# Designing a minibinder against an autophagy-related protein

Target, an autophagy-related protein: MKYRFKDETPLEQRKQEAEKIRAKYPERVPVVLERVPKSDIPEIDKRKFLVPSDITIAQFKWIILKRIQLAPEKAIFLFVNKTIPTTSATLGEIYAEHKDEDSFLYMAYAGENTFG

Starting binder: DNEFENEYEYLMRVLESMSREELLALVENYLDQIEELIRELGGGRNFDRFVEAYDDDDDEDFQRIRLRVEISLAEILKMLAADLRVIIEFIRRQ

Modelled complex:
Amino acid sequence: MKYRFKDETPLEQRKQEAEKIRAKYPERVPVVLERVPKSDIPEIDKRKFLVPSDITIAQFKWIILKRIQLAPEKAIFLFVNKTIPTTSATLGEIYAEHKDEDSFLYMAYAGENTFG
Amino acid sequence: DNEFENEYEYLMRVLESMSREELLALVENYLDQIEELIRELGGGRNFDRFVEAYDDDDDEDFQRIRLRVEISLAEILKMLAADLRVIIEFIRRQ
Repeated sequence: MKYRFKDETPLEQRKQEAEKIRAKYPERVPVVLERVPKSDIPEIDKRKFLVPSDITIAQFKWIILKRIQLAPEKAIFLFVNKTIPTTSATLGEIYAEHKDEDSFLYMAYAGENTFG
Repeated sequence: DNEFENEYEYLMRVLESMSREELLALVENYLDQIEELIRELGGGRNFDRFVEAYDDDDDEDFQRIRLRVEISLAEILKMLAADLRVIIEFIRRQ
């Protein structure tokens, strides 16, 4: 997936931003979250998040679902490096394994479209 | 090409790239989390959590949007069940 934040912001600027935020908030992880293109679910109004490192993937998915006002019965998937992360993993664990070279964690989200 | 890929095609491509062992592990992880939430629902607990959204303009104008949410274990359970339904449908069609 191509992330708009990477296209809009030079690598050195992204690195400097992430280093600054990590120094200021060491118990949080900086996440860039973008919707998969051509999706029927609402686009979230902000793409950058500081997530406490002990938030689980399941909890973060639910927070996103509430932010975009999807019903809980609707499927929502998070992706990291084109994989589906374990729902019980913490953002801190995912960050350690999957952070980008710029020190942001990049995630994509998509909803279900079973009858397209 | 990225312009042709909608959310369904993206999800299917990710699931298709997973080995059978990885798919079964994904299902097991969802089931394990669902079982844990069912046990926790017996306690009736919700938790306040904070996730902060922020603007990417600059550091001093860094505005954080606090997402203080009372986490509903019942709603997380429904969400995980919905995801699992989609994953199982994928497996069934293979």

All structures and binding effects described here are predictions drawn from modelled interfaces, not measurements.

## The helical contacts and the first strand

The first design combines Y10Q, N29D and R49M. Binder Y10 lies against target M1, V36 and F79, N29 against target T86, and R49 pairs with target D54. Predicted stability is essentially unchanged, and the starting binder remains the parent sequence. Q10 keeps only V36, D29 hydrogen-bonds to target T87, and M49 trades its salt bridge for contact with target Q59 and I63, so gains may offset losses.

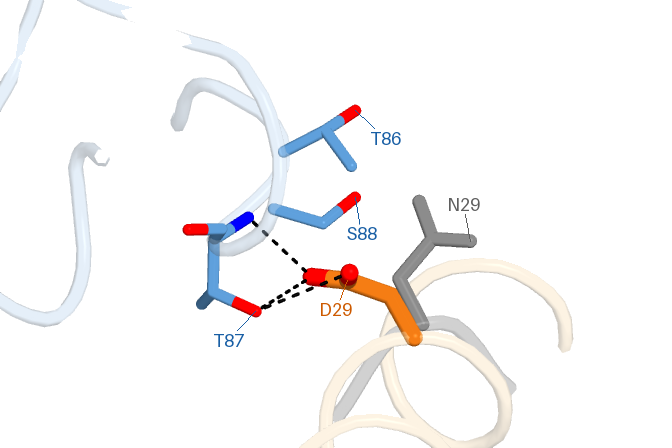
N29D beside target T86, T87 and S88, with the old side chain gray, the new one orange and target residues blue. Each close-up shows one of several predicted models, with close polar atoms joined by dashes; some don't hold up in repeat predictions, and the text doesn't count them.

F4Y and Y10F alter helix 1, while A82H replaces a helix 3 alanine facing target E73, K74 and A75. The complex is predicted to be about as stable as before. H82 adds hydrogen bonds to target E73 and E112, but binder E75 loses its salt bridge to target K66.

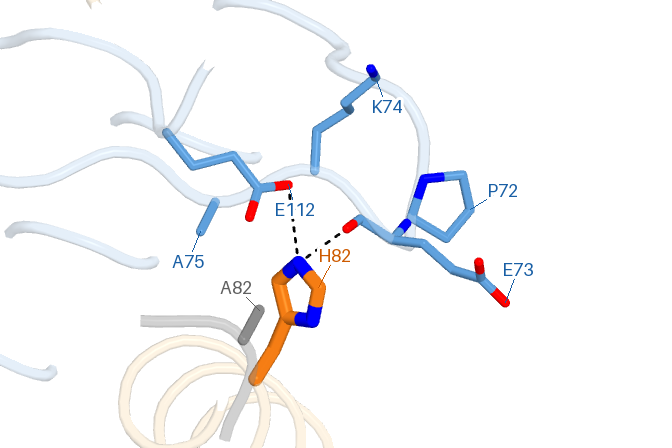
A82H with target E73, K74, A75 and E112.

Y54F changes a strand residue lying along target K48, F49 and L50, and I76V shortens one touching target Q59 and W62. Together they are predicted to destabilize the complex. V76 loses Q59, whereas F54 keeps its neighbors and adds target I21, so the contacts reveal no cost of removing the hydroxyl.

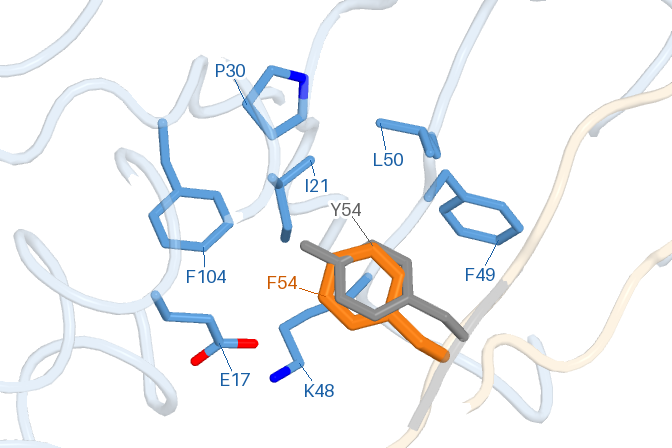
Y54F with target I21, K48, F49 and L50.

E9H changes a residue without steady target contact, and E52Y removes a strand 1 salt bridge to target R28. This pair is predicted to stabilize the complex and enters the parent sequence. Y52 rests against target R28 and L50 and forms a backbone hydrogen bond with L50, while H9 only grazes target N113. Better pairing between the strands is a plausible cause.

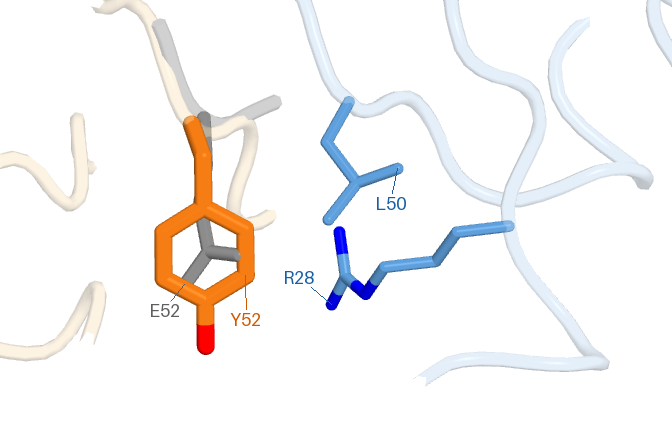
E52Y with target R28 and L50.

The next design carries L15F, F50W, K78I and D83L. Binder L15 grazes target I84, F50 bonds through its backbone to target R28, K78 touches target P72, and D83 engages target K61 and the I76 backbone. The design is predicted to destabilize the complex severely, although no reliable binding arrangement emerges. Leucine cannot supply the polar bonds of D83, which is one possible reason.

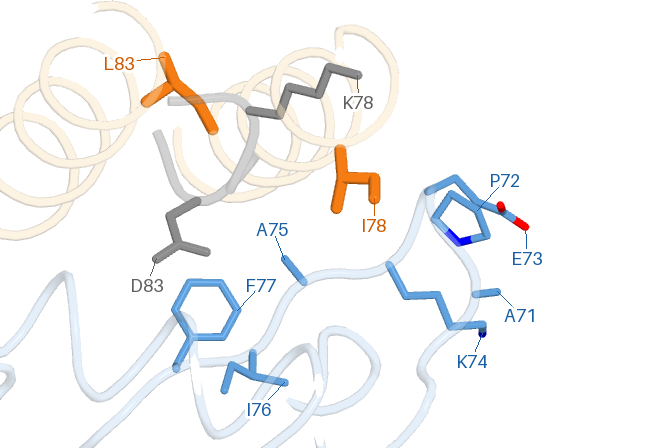
D83L and K78I with target residues A71 to F77.

H9Y and E70D alter peripheral positions, while V14A trims a residue touching target F79, K82 and I84, and Y54S removes the ring beside target I21 and F49. A large destabilization is predicted. A14 retains only F79, and S54 only target K48. Binder F62 now reaches I21 and F49, but apparently cannot make up for the lost hydrophobic packing.

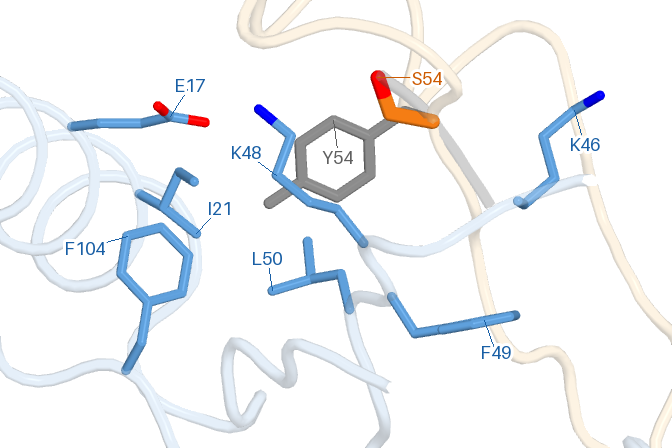
Y54S with target I21, K48, F49 and L50.

## The strands and flanking loops

Y52M, L67E, E70V and E75W come together. Binder Y52 covers target R28 and L50, L67 meets target R67, E70 skims target W62, and E75 bonds to target W62 and K66. They are predicted to destabilize the complex. E67 gains a salt bridge to R67, but M52 loses R28 and W75 makes neither polar bond, probably outweighing that gain.

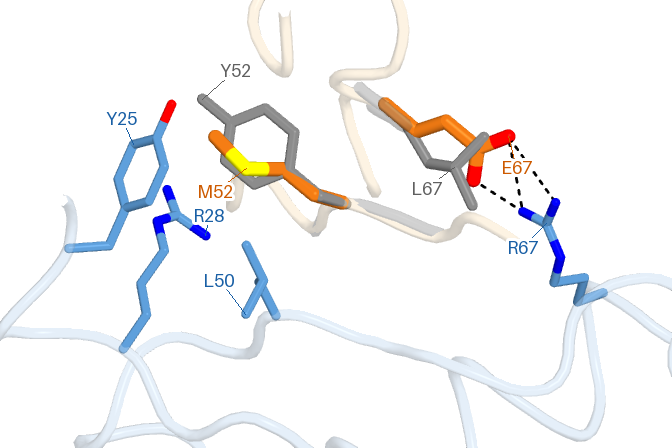
Y52M and L67E with target Y25, R28, L50 and R67.

Y10N replaces the ring against target V36 and F79, D56V removes a charge paired with target R47 and K48, and D58G changes a loop residue without steady contact. The predicted effect is destabilizing. N10 touches target F115 instead, and V56 only brushes K48. Since Q10 was tolerated earlier, the lost salt bridges may matter more than the ring.

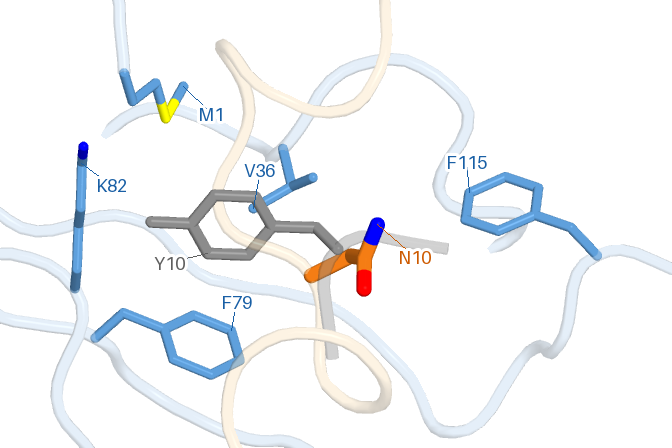
Y10N with target V36, F79 and F115.

L11I alters a contact with target F77 and F79, Y54M replaces the tyrosine beside target I21, K48 and F49, and R93L changes a residue clear of the target. The complex is predicted to lose stability. I11 keeps its partners, but M54 holds only K48, suggesting that a flexible chain substitutes poorly for the ring.

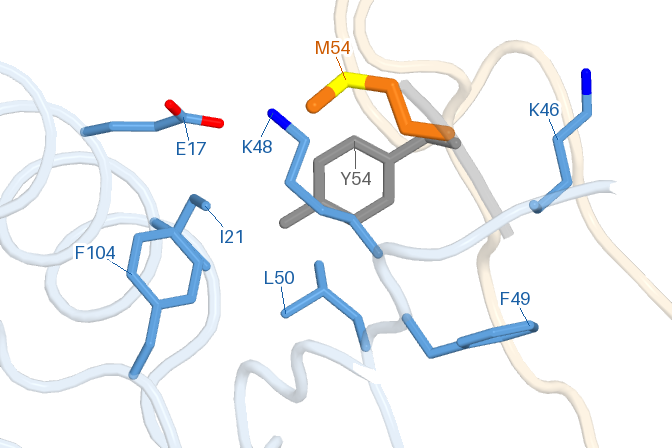
Y54M with target I21, K48, F49 and L50.

H9Y accompanies V14W, Y30W and F62N. Binder V14 sits against target F79, K82 and I84, Y30 hydrogen-bonds to target K61, and F62 covers target Y25 and L50. This combination is predicted to destabilize the complex. W14 loses K82, W30 loses the hydrogen bond, and N62 has no steady partner, any of which could contribute.

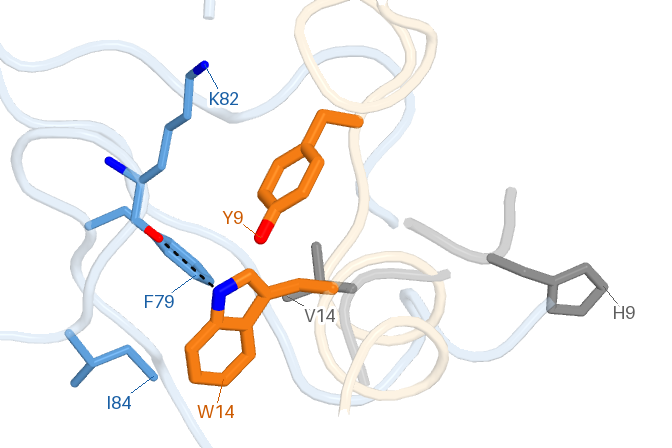
H9Y and V14W near target F79, K82 and I84, with the old binder overlaid on the new pose.

D55G and E75Q remove the charges paired with target K46 and K66, respectively. Little change in stability is predicted, and the parent sequence stands. G55 makes only glancing contact, while Q75 still lies against target W62 and P72. These salt bridges appear dispensable here.

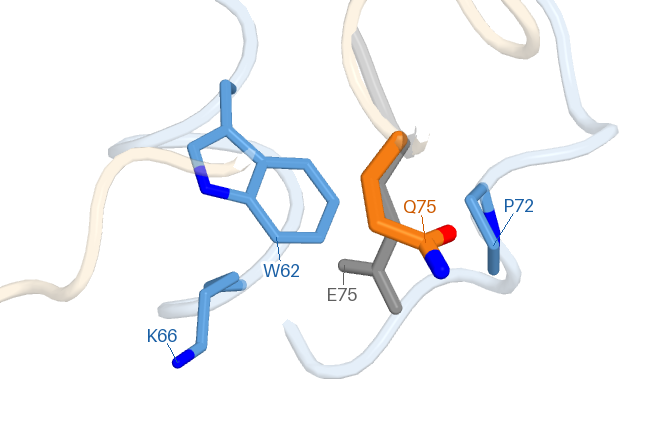
E75Q with target W62, K66 and P72.

## The surface around target I55 and W62

E7Y changes a residue now without steady contact, R49Y replaces the arginine touching target P52, D54 and I55, and E70R reverses a charge near target W62. The set is predicted to stabilize the complex and is carried forward. Y49 keeps P52 and I55 without the D54 salt bridge, and binder K78 now pairs with target E73. Y7 and R70 make little contact, so the cause is unclear, though a ring may suit the nonpolar surface at P52 and I55.

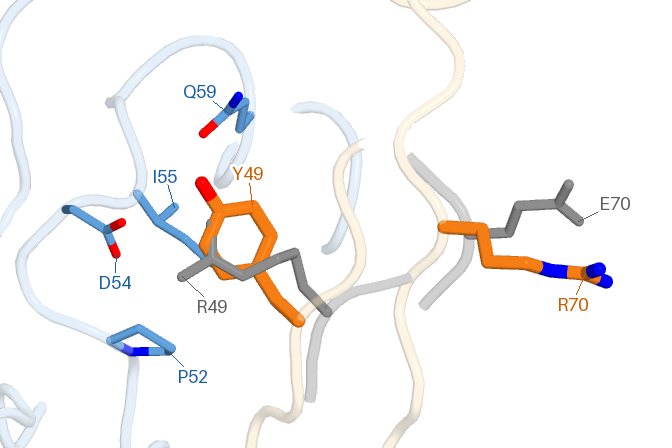
R49Y and E70R with target P52, D54, I55 and Q59.

Q33T, V69Y, S72N and R93L follow. Binder Q33 touches target T87 and S88, V69 meets target W62 and I63, S72 adjoins W62, and R93 touches target F115. Stabilization is predicted, and all four join the parent sequence. Y69 keeps its neighbors and hydrogen-bonds to target R67, T33 bonds to T87, N72 stays beside W62, and L93 loses contact. The added hydrogen bonds may help, although no mutation is isolated.

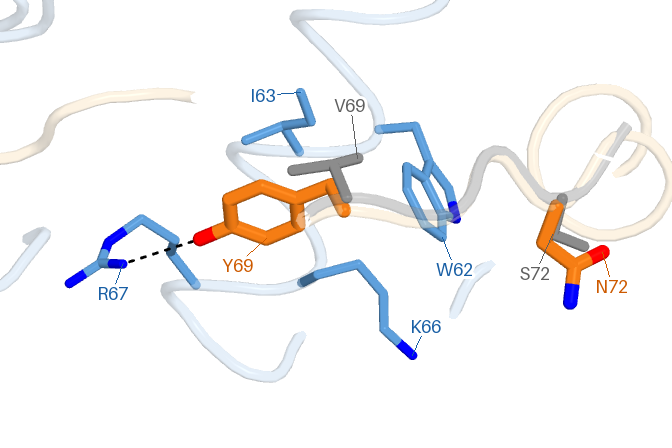
V69Y and S72N with target W62, I63, K66 and R67.

Y7F and Y10H alter rings near target P37 and F79, respectively, while E75D and K78G shorten residues paired with target K66 and E73. The design is predicted to destabilize the complex. Both salt bridges disappear, G78 scarcely reaches target P72, F7 leaves P37, and H10 loses target M1. Reduced coverage by both helices is a likely reason.

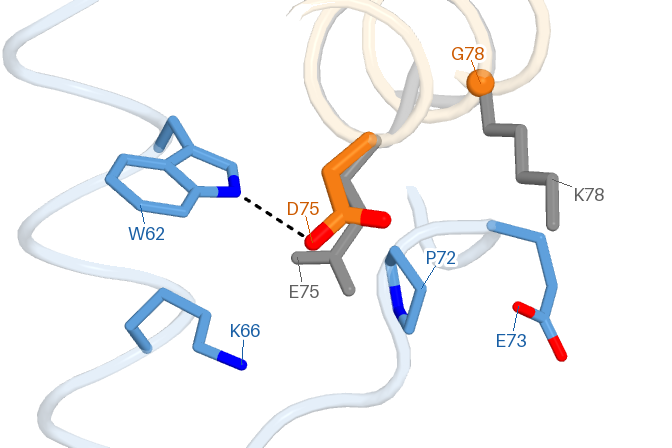
E75D and K78G with target W62, K66, P72 and E73.

Y49W and I71L change residues bordering target Q59, A82E one facing target K74 and A75, and D83M the aspartate bonded to target K61 and I76. Predicted stability falls sharply. M83 fills the site without those polar bonds, L71 loses steady contact, and W49 loses target P52. As with D83L, the result is consistent with a need for the carboxylate, but other mutations accompany both.

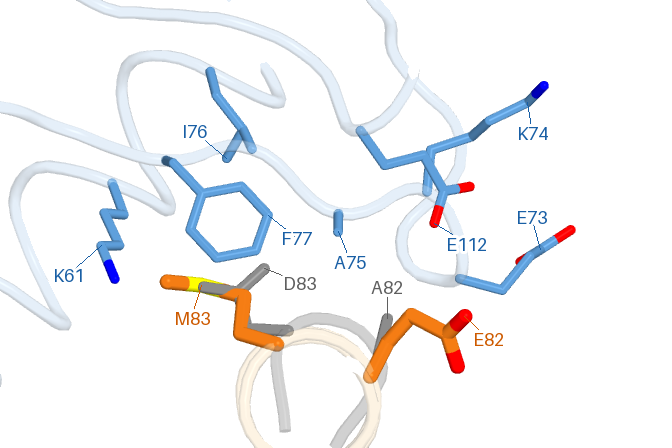
D83M and A82E with target K61, E73, I76 and F77.

## The strand edge at target R28 and the start of helix 1

Y52L removes the ring against target Y25, R28 and L50, and E75D shortens the glutamate reaching target W62 and K66. The pair is predicted to destabilize the complex. L52 keeps its backbone bond but loses R28, and D75 touches only target P72. Both side chains may be too short.

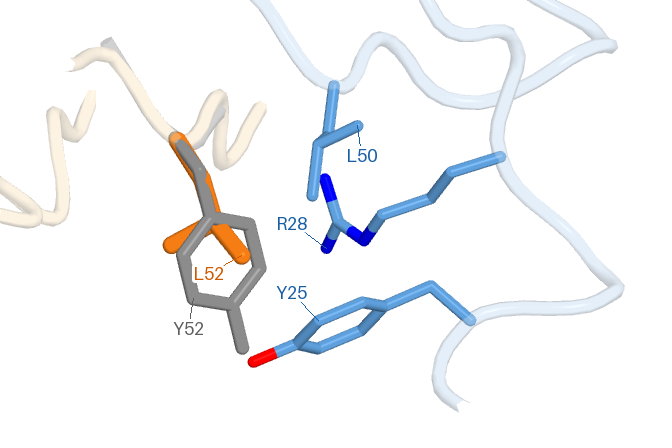
Y52L with target Y25, R28 and L50.

Y7K and N29H change contacts with target P37 and T87, respectively, alongside Y52I at target R28 and E75W at target W62. Strong destabilization is predicted. K7 loses contact, H29 bonds less fully to T87, and W75 again lacks polar bonds. I52 keeps all the tyrosine's neighbors, so proximity alone may not replace a flat ring.

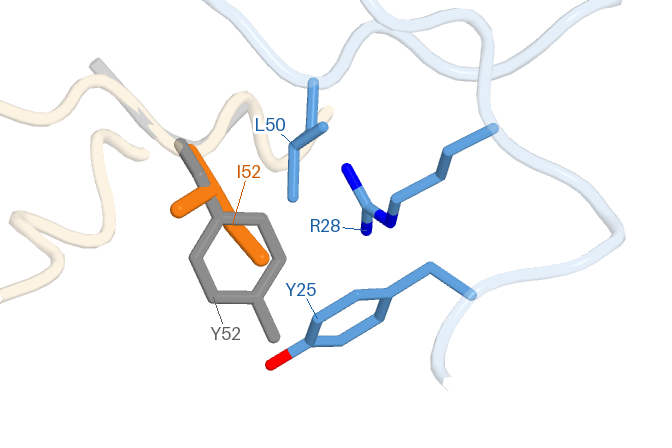
Y52I with target Y25, R28 and L50.

Y7E and Y52D put acids in place of the tyrosines at target P37 and R28. They are predicted to destabilize the complex. E7 still touches P37, while D52 forms a salt bridge to R28 but loses target Y25. Charge pairing seems less useful here than aromatic packing.

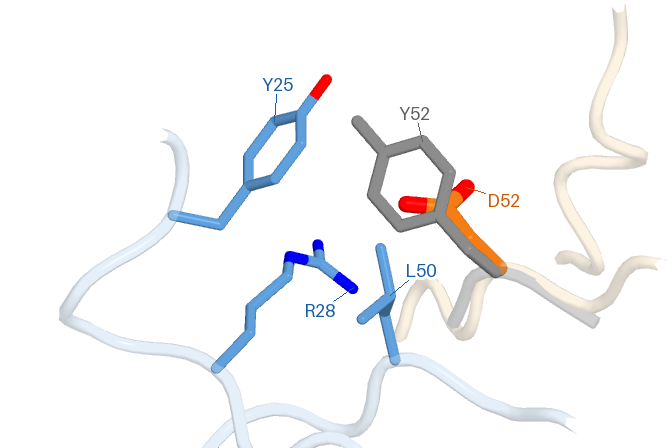
Y52D with target Y25, R28 and L50.

Y7E, beside target P37, is also combined with T33Q, at the hydrogen bond to target T87, and I76V, against target Q59 and W62. Stability is predicted to stay about level, leaving the parent sequence in place. E7 keeps P37, Q33 trades the bond for contact with target S88, and V76 loses Q59. This tolerance suggests that Y52D and Y54F drove the earlier losses in designs containing Y7E or I76V.

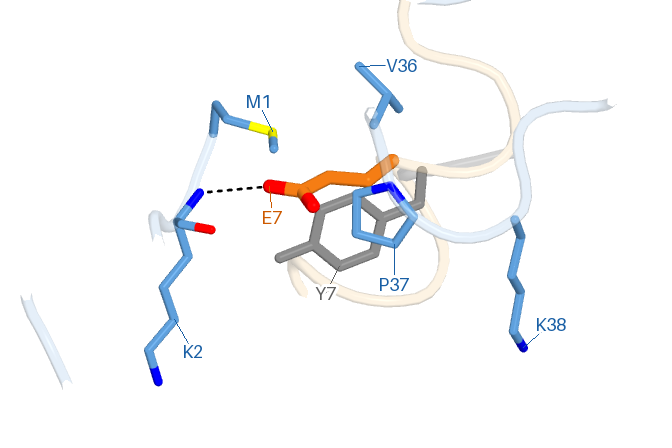
Y7E with target V36, P37 and K38.

## The resulting interface

The best design carries E7Y, E9H, Q33T, R49Y, E52Y, V69Y, E70R, S72N and R93L. It has a confidently modelled interface and is predicted to stabilize the complex greatly relative to the start.

Best binder: DNEFENYYHYLMRVLESMSREELLALVENYLDTIEELIRELGGGRNFDYFVYAYDDDDDEDFQRIRLRYRINLAEILKMLAADLRVIIEFIRLQ

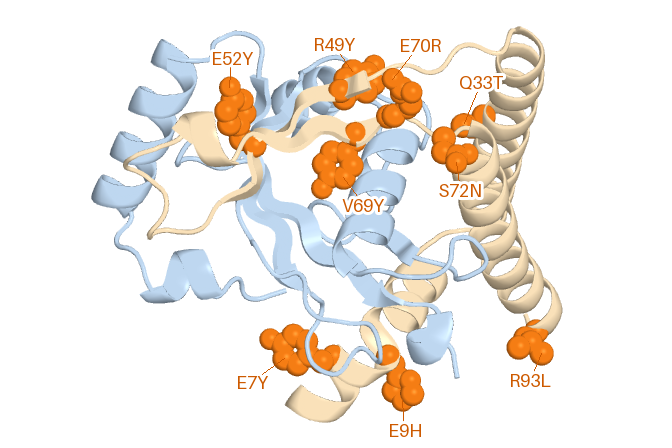
The whole complex, with the target pale blue, the binder pale orange and side chains differing from the start as orange spheres.

The predictions favor a binder strand paired with target K48 to L50, with tyrosine at binder position 52 against target R28 and L50 and at 54 against target K48 and F49. Tyrosine also appears to suit position 49, at target P52 and I55, and 69, at target W62, I63 and R67. Moderately sized hydrophobic residues at binder 11, 14, 79, 86 and 87 cover target W62, F77, F79 and I84, though only 11 and 14 were varied.

The favored polar residues are binder D83 at target K61, D56 at target R47 and K48, and glutamate or glutamine at 75 beside target W62. Binder positions 7, 33 and 55 look more permissive. With the caution that mutations always came in groups, the predictions argue against replacing Y52 or Y54, making position 83 hydrophobic, placing alanine or tryptophan at 14, or placing aspartate or tryptophan at 75.